# Fitting a minibinder to a helix of a NodB homology domain protein

The surface we are looking at was built mostly from a helix near the end of the target chain, together with a few neighbouring loops. It was rich in arginine, with small alanines in the middle and a tryptophan toward one end. It belonged to a NodB homology domain-containing protein from Actinomycetes, and our sequence may represent just one domain of that protein.

The target sequence: MSHAGTAPMPLILMYHSVDHYTEDPHLVTVTPQRFQRQMDWLRARGWRGVSVGELLEAQERGAARGLVGLTFDDGYADFAEHVVPTLQRVGFTGTVFVVAGEIGATNRWDTGPRKALMTTAQLRAVAAAGMEVGCHGDRHLSLPGTDAAALDDELNTSRDTLQNLLQRPVTGFAYPYGHAGEREIAAVRDAGYGYACAIRPERAGAHALARTYVGDRDHRLRLRAKVARHQWEWKVRV

The starting binder, a miniprotein of 77 residues: MKKDIKVEKLKKGEYDFFSKIEGILLFVKNGKIKAYKFDEDGDDATEVMSDDENSKEAREKFFKEYPDFKELYEKVK

Modelled complex:
């Protein structure tokens, strides 16, 4: 038996918002035109963008070659407006991680420009379009700083909200800010999530999946470099 | 290659070399090279070397700065 936590990490890209912008103080936005070029490049290179759930199922079957997980944090309305149409045109799917307590509201946890979050109708529509919906907590809290009751709300109350709205299982979590210690990783696993996405976890595993940030400056060569780095740094085996 | 440089052969004449410590990714295609340097978080990747029509001097400059990459390149070129 190999050391249990050393199974190959999948290739997963991390986005947040795909929209037009004038200010992007938190570097979370990629313009729709840039995003379309990035998706076209992935497809031209033989990659197929998929949800994390799809990617992990394929990995279990030894069929993950050429797959890249596409993830979108926070649940911005632009996921429905710009991301899904682009993914559909190129034959891809993806995962959106939704802040359950802020559906229909704005990104109150960030300073700067307000961004609309998906409404209930939009959330149902993107799920019906074949996108995976995962959980991004209830209020977008940094989990290591929470007490047990708050942690429970961020993991379980939030998932219950999403599952009730969608009438389908929610199996994936993504840690707000990528913040997760041993307590939080154990809590997500014990809560019954099938997987959880971090960013650059100290120890990667099924409940601390590594992801590579993609921004608006990532033209095709920078994106190629980031993909290659992810594969090397996290020992991706396809 | 104990210097933290990983090598992948993509096909004949095409290789990727990566050093986590240096933050360098080197693409090799039919003897030509292109290199990117990542910031500490990996969020930014700057092209620090690309061959062109006069690339012998640029290649020599890059390999002078990063000699461990030169050793590996010579084995696969």
């Amino acid at each position: 038996m190999s050391h249990a936590g050393t199974a190959p990490m999948p290739l997963i890209l991390m986005y947040h918002s795909v929209d037009h912008y004038t200010e992007d103080p938190h570097l979370v936005t990629v313009t729709p035109q840039r995003f379309q070029r990035q998706m076209d490049w992935l497809r031209a290179r033989g990659w197929r963008g998929v949800s994390v759930g799809e990617l992990l199922e394929a990995q279990e079957r030894g069929a993950a070659r050429g797959l890249v997980g596409l993830t979108f944090d926070d649940g911005y309305a632009d996921f429905a407006e710009h991301v899904v149409p682009t993914l559909q045109r190129v034959g891809f799917t993806g995962t959106v991680f939704v802040v359950a307590g802020e559906i229909g509201a704005t990104n109150r946890w960030d300073t700067g420009p307000r961004k609309a979050l998906m409404t209930t109708a939009q959330l149902r529509a993107v799920a019906a379009a074949g996108m995976e919906v995962g959980c991004h907590g209830d209020r977008h809290l940094s989990l290591p700083g929470t007490d047990a009751a708050a942690l429970d709300d961020e993991l379980n109350t939030s998932r219950d909200t999403l599952q009730n709205l969608l009438q389908r299982p929610v199996t994936g979590f993504a840690y707000p800010y990528g913040h997760a210690g041993e307590r939080e990783i154990a809590a997500v696993r014990d809560a019954g999530y099938g997987y959880a996405c971090a960013i650059r976890p100290e120890r990667a595993g099924a409940h601390a999946l590594a992801r590579t940030y993609v921004g608006d400056r990532d033209h095709r060569l920078r994106l190629r470099a980031k993909v290659a780095r992810h594969q090397w740094e996290w020992k991706v085996r396809v | 290659m104990k210097k933290d440089i990983k090598v992948e052969k993509l096909k004949k004449g095409e290789y990727d070399f990566f050093s986590k410590i240096e933050g360098i990714l080197l693409f090799v295609k039919n003897g030509k090279i292109k290199a990117y340097k990542f910031d500490e978080d990996g969020d930014d990747a700057t092209e620090v070397m690309s061959d062109d029509e006069n690339s012998k001097e640029a290649r020599e400059k890059f390999f002078k700065e990063y000699p461990d990459f030169k050793e590996l390149y010579e084995k696969v070129k």

Every structure and every outcome you will meet here came from computation, not from measurement.

The binder laid its β-strands across the helix. Its L25, F27, Y36 and F38 gathered around the target's A225, while F18 and K6 reached the target's W232. An acidic binder loop, carrying D41, D43 and D44, faced the target's R200, R217 and R222. Each round altered the best design so far, which I will call the baseline, and was judged against it.

## The acidic loop

Round 1 changed the binder with D41N, and the model found the result more likely to bind. The aspartate had rested against the target's R200 and formed a salt bridge with it. Asparagine, similar in shape but neutral, kept the touch and gave up the bridge. The contacts alone did not explain the gain, though a loop so crowded with acids may have had charge to spare. N41 went into the baseline.

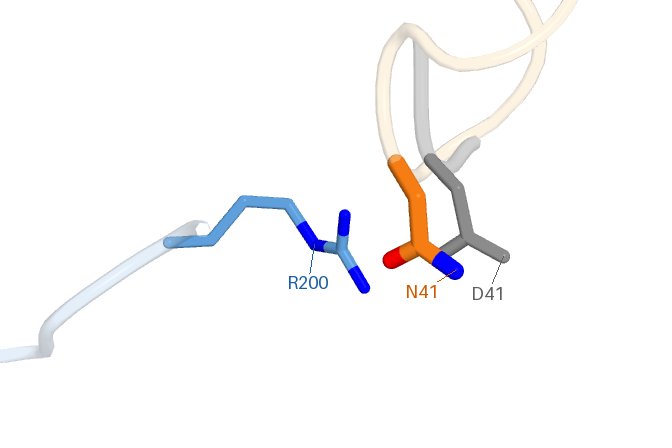
D41N beside the target's R200, with the old side chain in gray, the new one in orange and target residues in blue. The close-ups each come from a single predicted structure, whose polar contacts are dashed; only those that persist from model to model count as bonds in the text.

Round 2 tried G42W, which made binding far less likely by the model. The binder's glycine had only grazed the target's K226 and R229, and with tryptophan there, no placement of the binder could be trusted. Glycine takes up little room and allows backbone turns that other residues resist, so either property might have mattered. The baseline kept it.

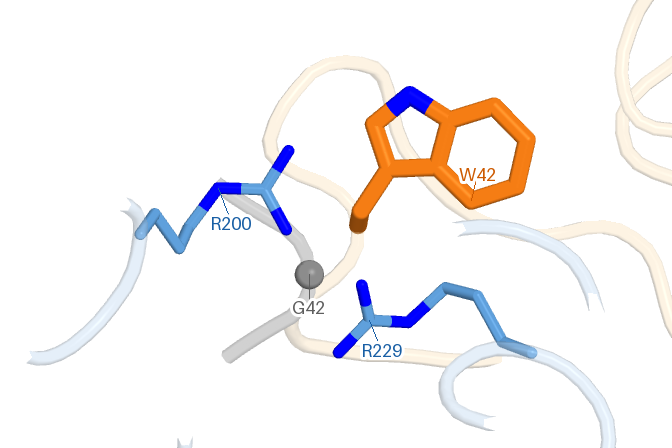
G42W, shown with the target's R200 and R229.

With G42K in round 3, the binder was again predicted to be less likely to bind. Lysine only brushed the target's R229. Meanwhile the binder's N41 left R200, its K20 lost the salt bridge to E233, and its D44 came close to the target's D218, another negative charge. I read this as a side chain at position 42 unsettling the loop, and the change was dropped.

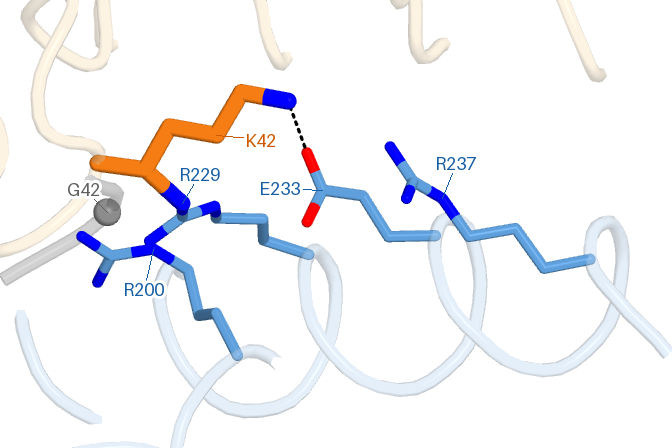
G42K among the target's R200, R229, E233 and R237.

Round 4 combined K20N and D43L, and the modelled likelihood of binding fell sharply. The binder's K20 had paired with the target's E233. Its D43 had bridged to R200, leaned on Y213 and made a backbone hydrogen bond to K226. Neither replacement could form a salt bridge, and the model no longer settled on a reliable complex. We could not divide the blame between them, and both were discarded.

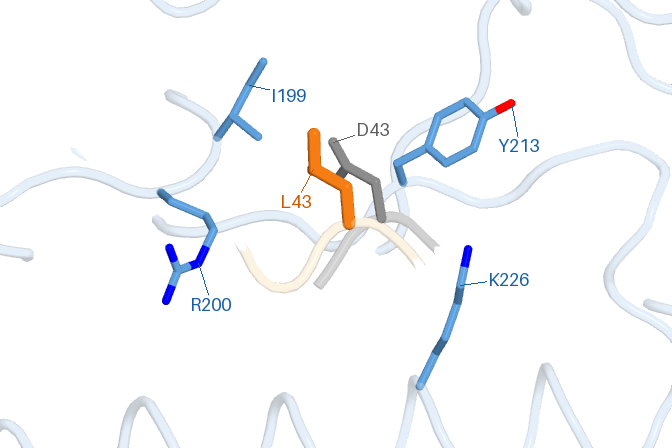
D43L, with the target's I199, R200, Y213 and K226 around it.

## The strands over the helix

Round 5 brought F18Y, a design the model considered more likely to bind. On the binder's second strand, phenylalanine had lain against the target's R229 and W232. Tyrosine kept that seat, reached E233 as well, and formed a hydrogen bond to it. The added hydroxyl probably paid off because a carboxylate lay just beyond the ring. Y18 was carried forward.

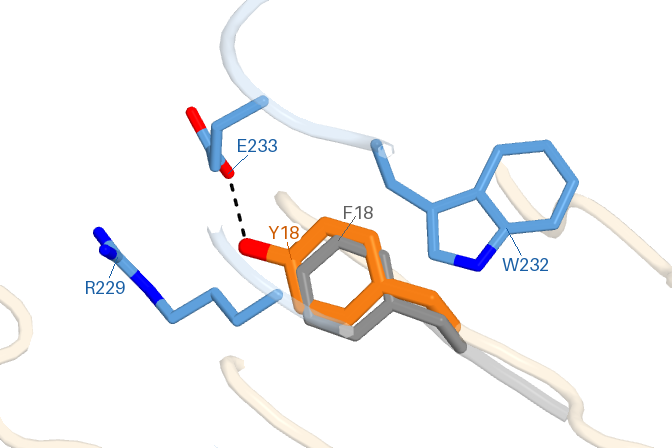
F18Y next to the target's R229, W232 and E233.

In round 6, F27L left the binder less likely to bind, according to the model. The ring on the third strand had covered the target's R224 and A225, whereas leucine reached only R224. The binder's E14 gained salt bridges to the target's R45 and R224, but these apparently did not make up for the poorer cover of A225. The baseline stayed as it was.

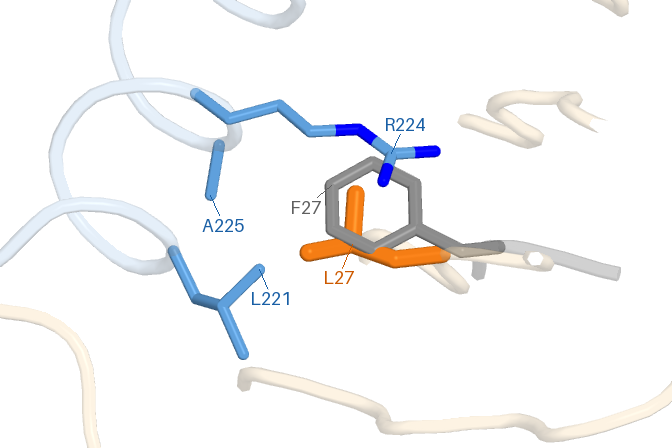
F27L over the target's L221, R224 and A225.

Round 7 paired L25V with that same F27L, and the predicted chance of binding rose. The shorter valine kept contact with the target's A225 and let go of A228. This time the binder's L27 reached L221, R224 and A225. Its E14 again bridged to R45 and R224, while Y18 eased away from E233.

Notice that the leucine fared differently depending on its neighbour. Trimming position 25 may have let the strand settle so that L27 fitted the helix. Valine was never tried alone, so the credit belonged to the pair, and both entered the baseline.

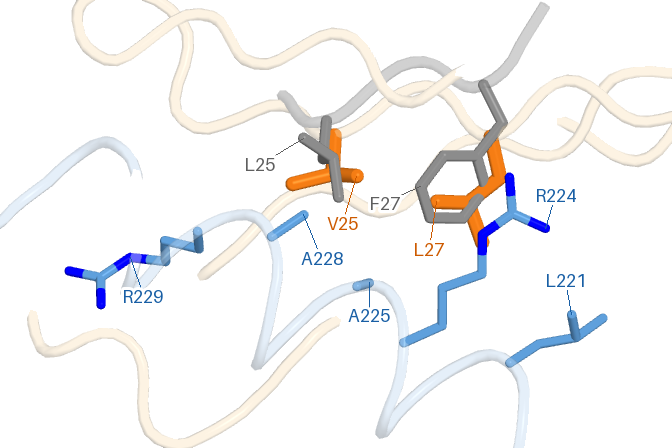
L25V and F27L along the target's L221, R224, A225, A228 and R229.

Round 8 reversed a charge with K6E, and the model rated the design much less likely to bind. On the first strand, lysine had lain against the target's W232, an aromatic surface that suits a long, positively charged side chain. The glutamate instead bridged to the target's R222, with the whole binder in a different pose. Losing the tryptophan contact, or the pull of a new acid toward the arginines, could have caused the move. K6 was retained.

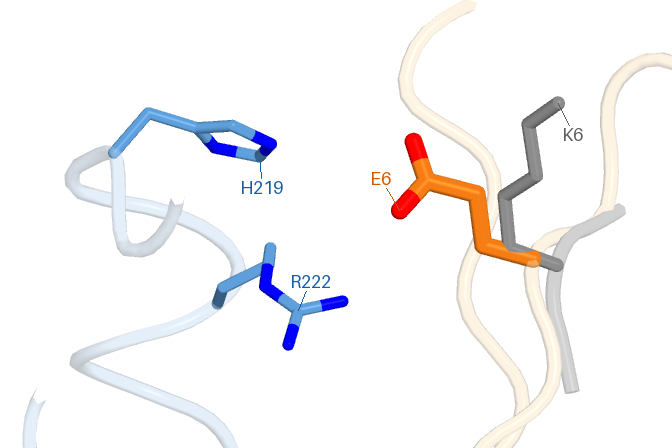
K6E with the target's H219 and R222, the old binder laid onto the new pose.

The change in round 9 was Y36I, and binding became less likely in the model. From the fourth strand, tyrosine had spanned the target's L221, R222 and A225. Isoleucine touched only A225, and the binder's L27 lost its own contact with that alanine. A short, branched side chain seemed unable to replace the reach of the flat ring, so tyrosine stayed.

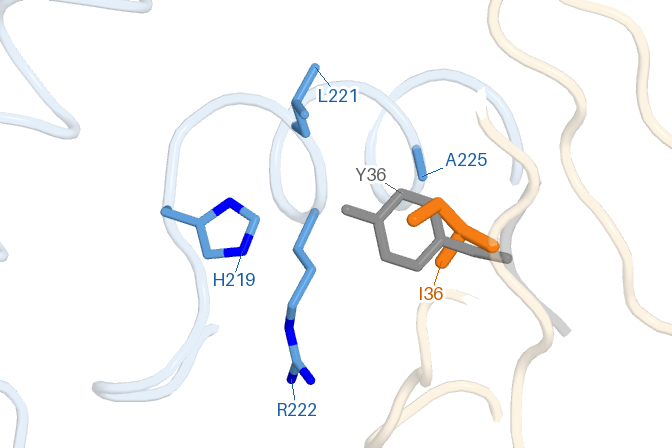
Y36I facing the target's H219, L221, R222 and A225.

## The charged rim and the centre it surrounds

Round 10 made D43Q and D44T together, giving a binder predicted to be less likely to bind. Glutamine preserved the contacts with the target's Y213 and K226 and added hydrogen bonds to the backbone of R211 and Y213, but the salt bridge to R200 was gone. Threonine found no lasting partner, where D44 had bridged to R217 and R222. The binder's G42 gained a backbone hydrogen bond to R229, while N41 slipped off R200. Neutral hydrogen bonds were plausibly a poor trade for charge pairs on this basic patch, although neither change was isolated. Both aspartates remained.

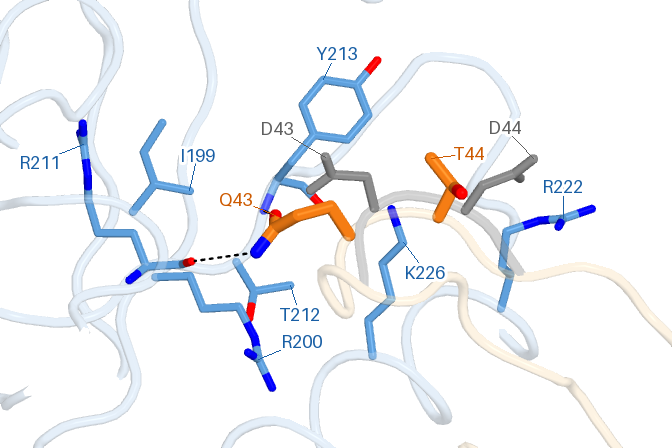
D43Q and D44T near the target's R200, R211, Y213, R222 and K226.

After D16A in round 11, the model judged binding far less likely. The binder's aspartate had formed a salt bridge with the target's R224 and rested on A228, which alanine scarcely reached. The binder's E14 also stopped lying against R224, and the backbones of Y15 and V28 lost their hydrogen bonds to it. That suggested D16 held the arginine where the rest of the binder could use it. The alanine was rejected.

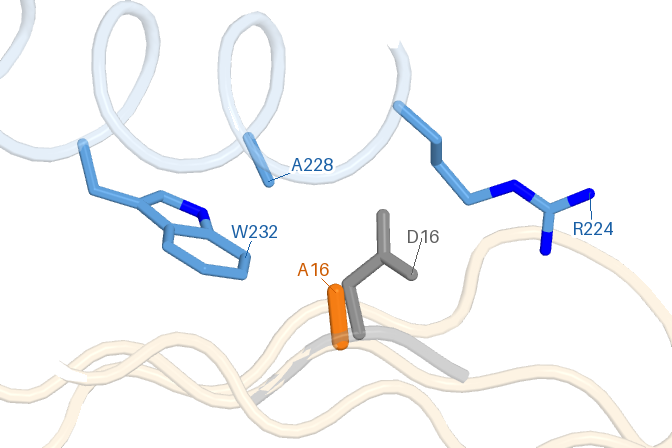
D16A opposite the target's R224, A228 and W232.

Round 12 tested Y36W, and the computed likelihood of binding dropped steeply. Tryptophan kept the tyrosine's contacts with the target's L221, R222 and A225, and added H219. Those contacts did not account for the result. Taken with the isoleucine, it hinted that this position preferred tyrosine's particular size and shape, and the baseline kept Y36.

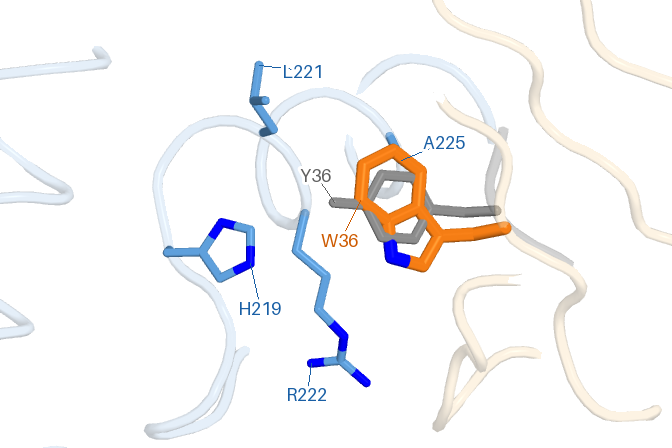
Y36W alongside the target's H219, L221, R222 and A225.

V25I, in round 13, made the design less likely to bind by the model. Isoleucine touched the target's A225 just as valine had, and the binder's Y18 regained its close contact with E233. However, L27 and Y36 both lost A225, and D16 lost A228. The extra carbon may have propped the sheet away from the helix, in keeping with leucine's showing here alongside L27. Valine was kept.

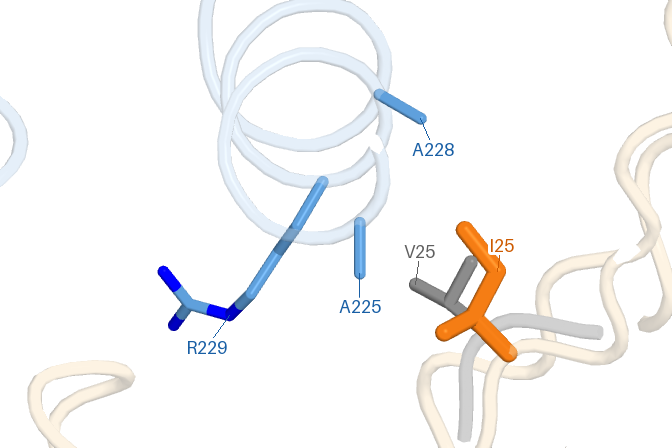
V25I above the target's A225, A228 and R229.

Round 14 introduced E40D, and the model found the binder about as likely to bind as before. Both acids made only glancing contact with the target's R229, so shortening this loop side chain presumably had little to disturb. The baseline continued with E40.

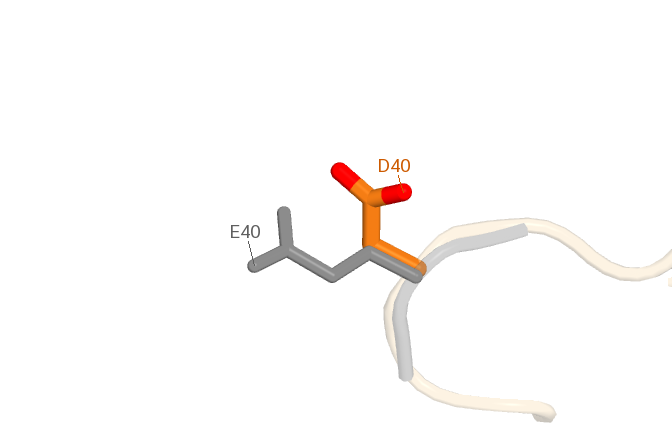
E40D, with no target residue close enough to be drawn.

## The loop and the edges of the sheet

Round 15 joined K34T with A45P, and the pair made binding more likely in the model's view. Threonine kept the lysine's contact with the target's L221. Proline preserved the backbone hydrogen bond to R222 and also nestled against R222 and K226. Elsewhere, the binder's E40 and N41 gained backbone hydrogen bonds to R229 and R200 respectively, and D51 reached L221.

Proline may have steadied the loop, and threonine both suits a strand and removes a positive charge near a basic surface. We could not separate those effects. Both changes were carried forward.

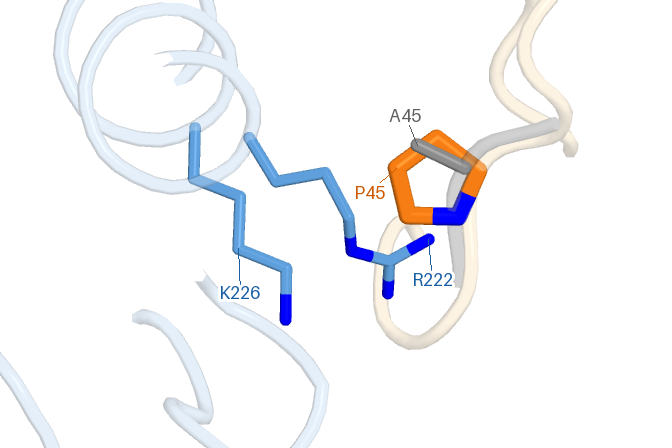
A45P beside the target's R222 and K226.

For round 16 the change was G42E, which lowered the predicted likelihood of binding. Glutamate merely skimmed the target's R229. The binder's E40 lost its backbone hydrogen bond to that arginine, N41 lost its hydrogen bonds to R200, and D44 again approached the target's D218. Aromatic, positive and negative replacements had now all fared worse, which pointed to a need for glycine itself. G42 stayed.

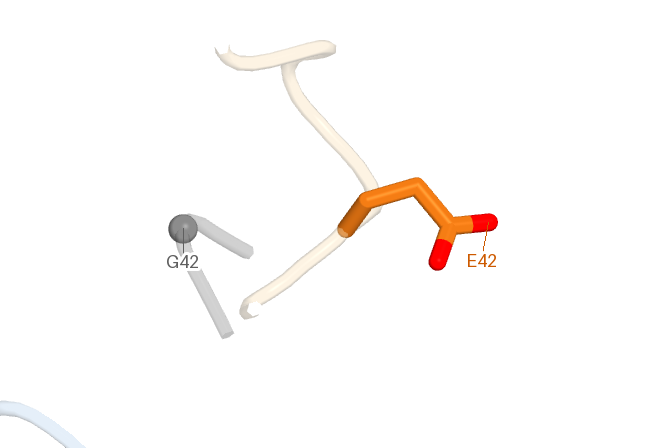
G42E with the old binder laid onto the new pose and no target residue near enough to show.

Round 17 put Y18F together with D43E, and the model called this design less likely to bind. Phenylalanine still lay against the target's R229 and W232 but lost E233. Glutamate hardly reached R200 and gave up the aspartate's contacts with Y213 and K226. The binder's E40 and N41 lost ground too, although E8 found W232 and G42 made a backbone hydrogen bond to R229. Removing the hydroxyl undid an earlier gain, so we could not tell how much the longer acid cost. Neither change was kept.

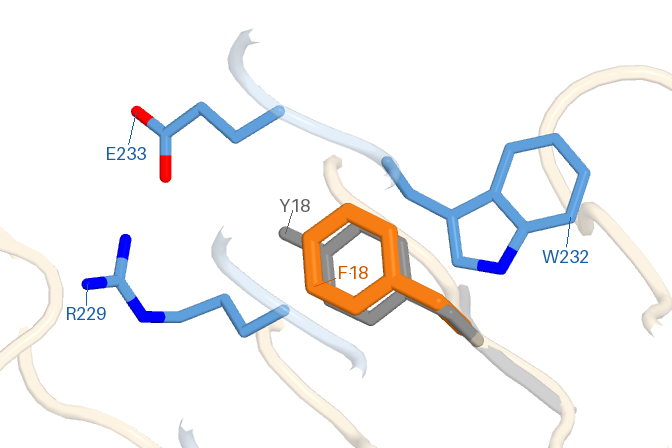
Y18F, shown with the target's R229, W232 and E233.

In round 18, K6N and E14D yielded a binder that was less likely to bind, by the model. Neither shorter side chain kept a persistent hold on the target, whereas K6 had reached W232 and E14 had bridged to R45 and R224. The binder's Y15 and D16 picked up contacts with W232, and D16 lay closer against R224. But Y15 lost its hydrogen bond to R224, Y18 lost its bond to E233, and L27 left L221. Reach probably mattered at one or both positions, and the baseline was unchanged.

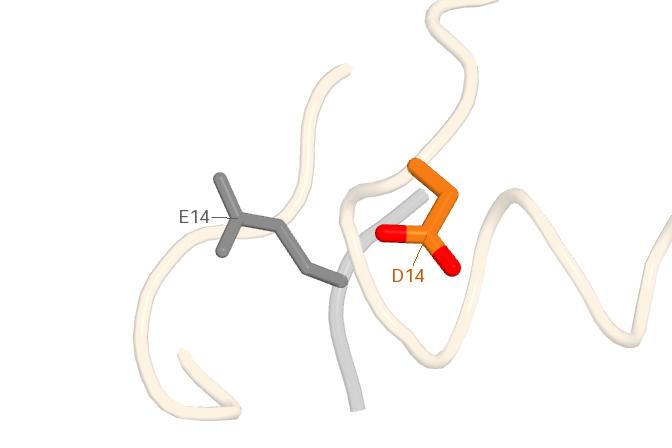
E14D with the old binder laid onto the new pose, where no target residue lay close enough to draw.

## The whole interface

The best design was the one from round 15, carrying F18Y, L25V, F27L, K34T, D41N and A45P. The model placed it confidently and found it far more likely to bind than the starting binder.

Its sequence: MKKDIKVEKLKKGEYDFYSKIEGIVLLVKNGKITAYKFDENGDDPTEVMSDDENSKEAREKFFKEYPDFKELYEKVK

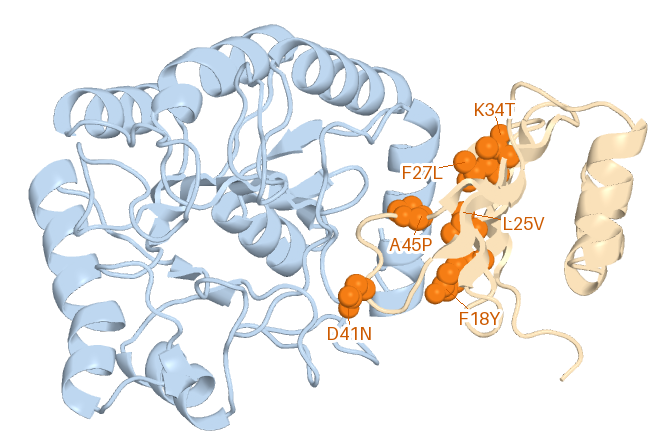
The whole final complex, with the target in pale blue, the binder in pale orange and the side chains that differ from the start as orange spheres.

So what did this target want? At the centre, the predictions favored a close nonpolar fit around the target's L221 and A225: the binder's V25 and L27 as a pair, and tyrosine at 36, with the untested F38 alongside. Toward the target's W232 and E233, they favored a long lysine at 6 and a tyrosine at 18 that could offer a hydrogen bond.

Around the rim, they favored acids placed to meet particular arginines. The clearest case was the binder's D16 at the target's R224. E14, D43 and D44 appeared useful too, as did K20 opposite E233, but these were only changed in pairs. In the loop, the preferred residues were a neutral asparagine at 41, glycine at 42, and proline at 45 in company with threonine at 34.

The predictions argued against replacing that glycine, enlarging position 25 beside L27, swapping Y36 for isoleucine or tryptophan, removing the acid at 16, and putting an acid at 6. Even on this arginine-rich surface, they favored negative charge only where it fitted.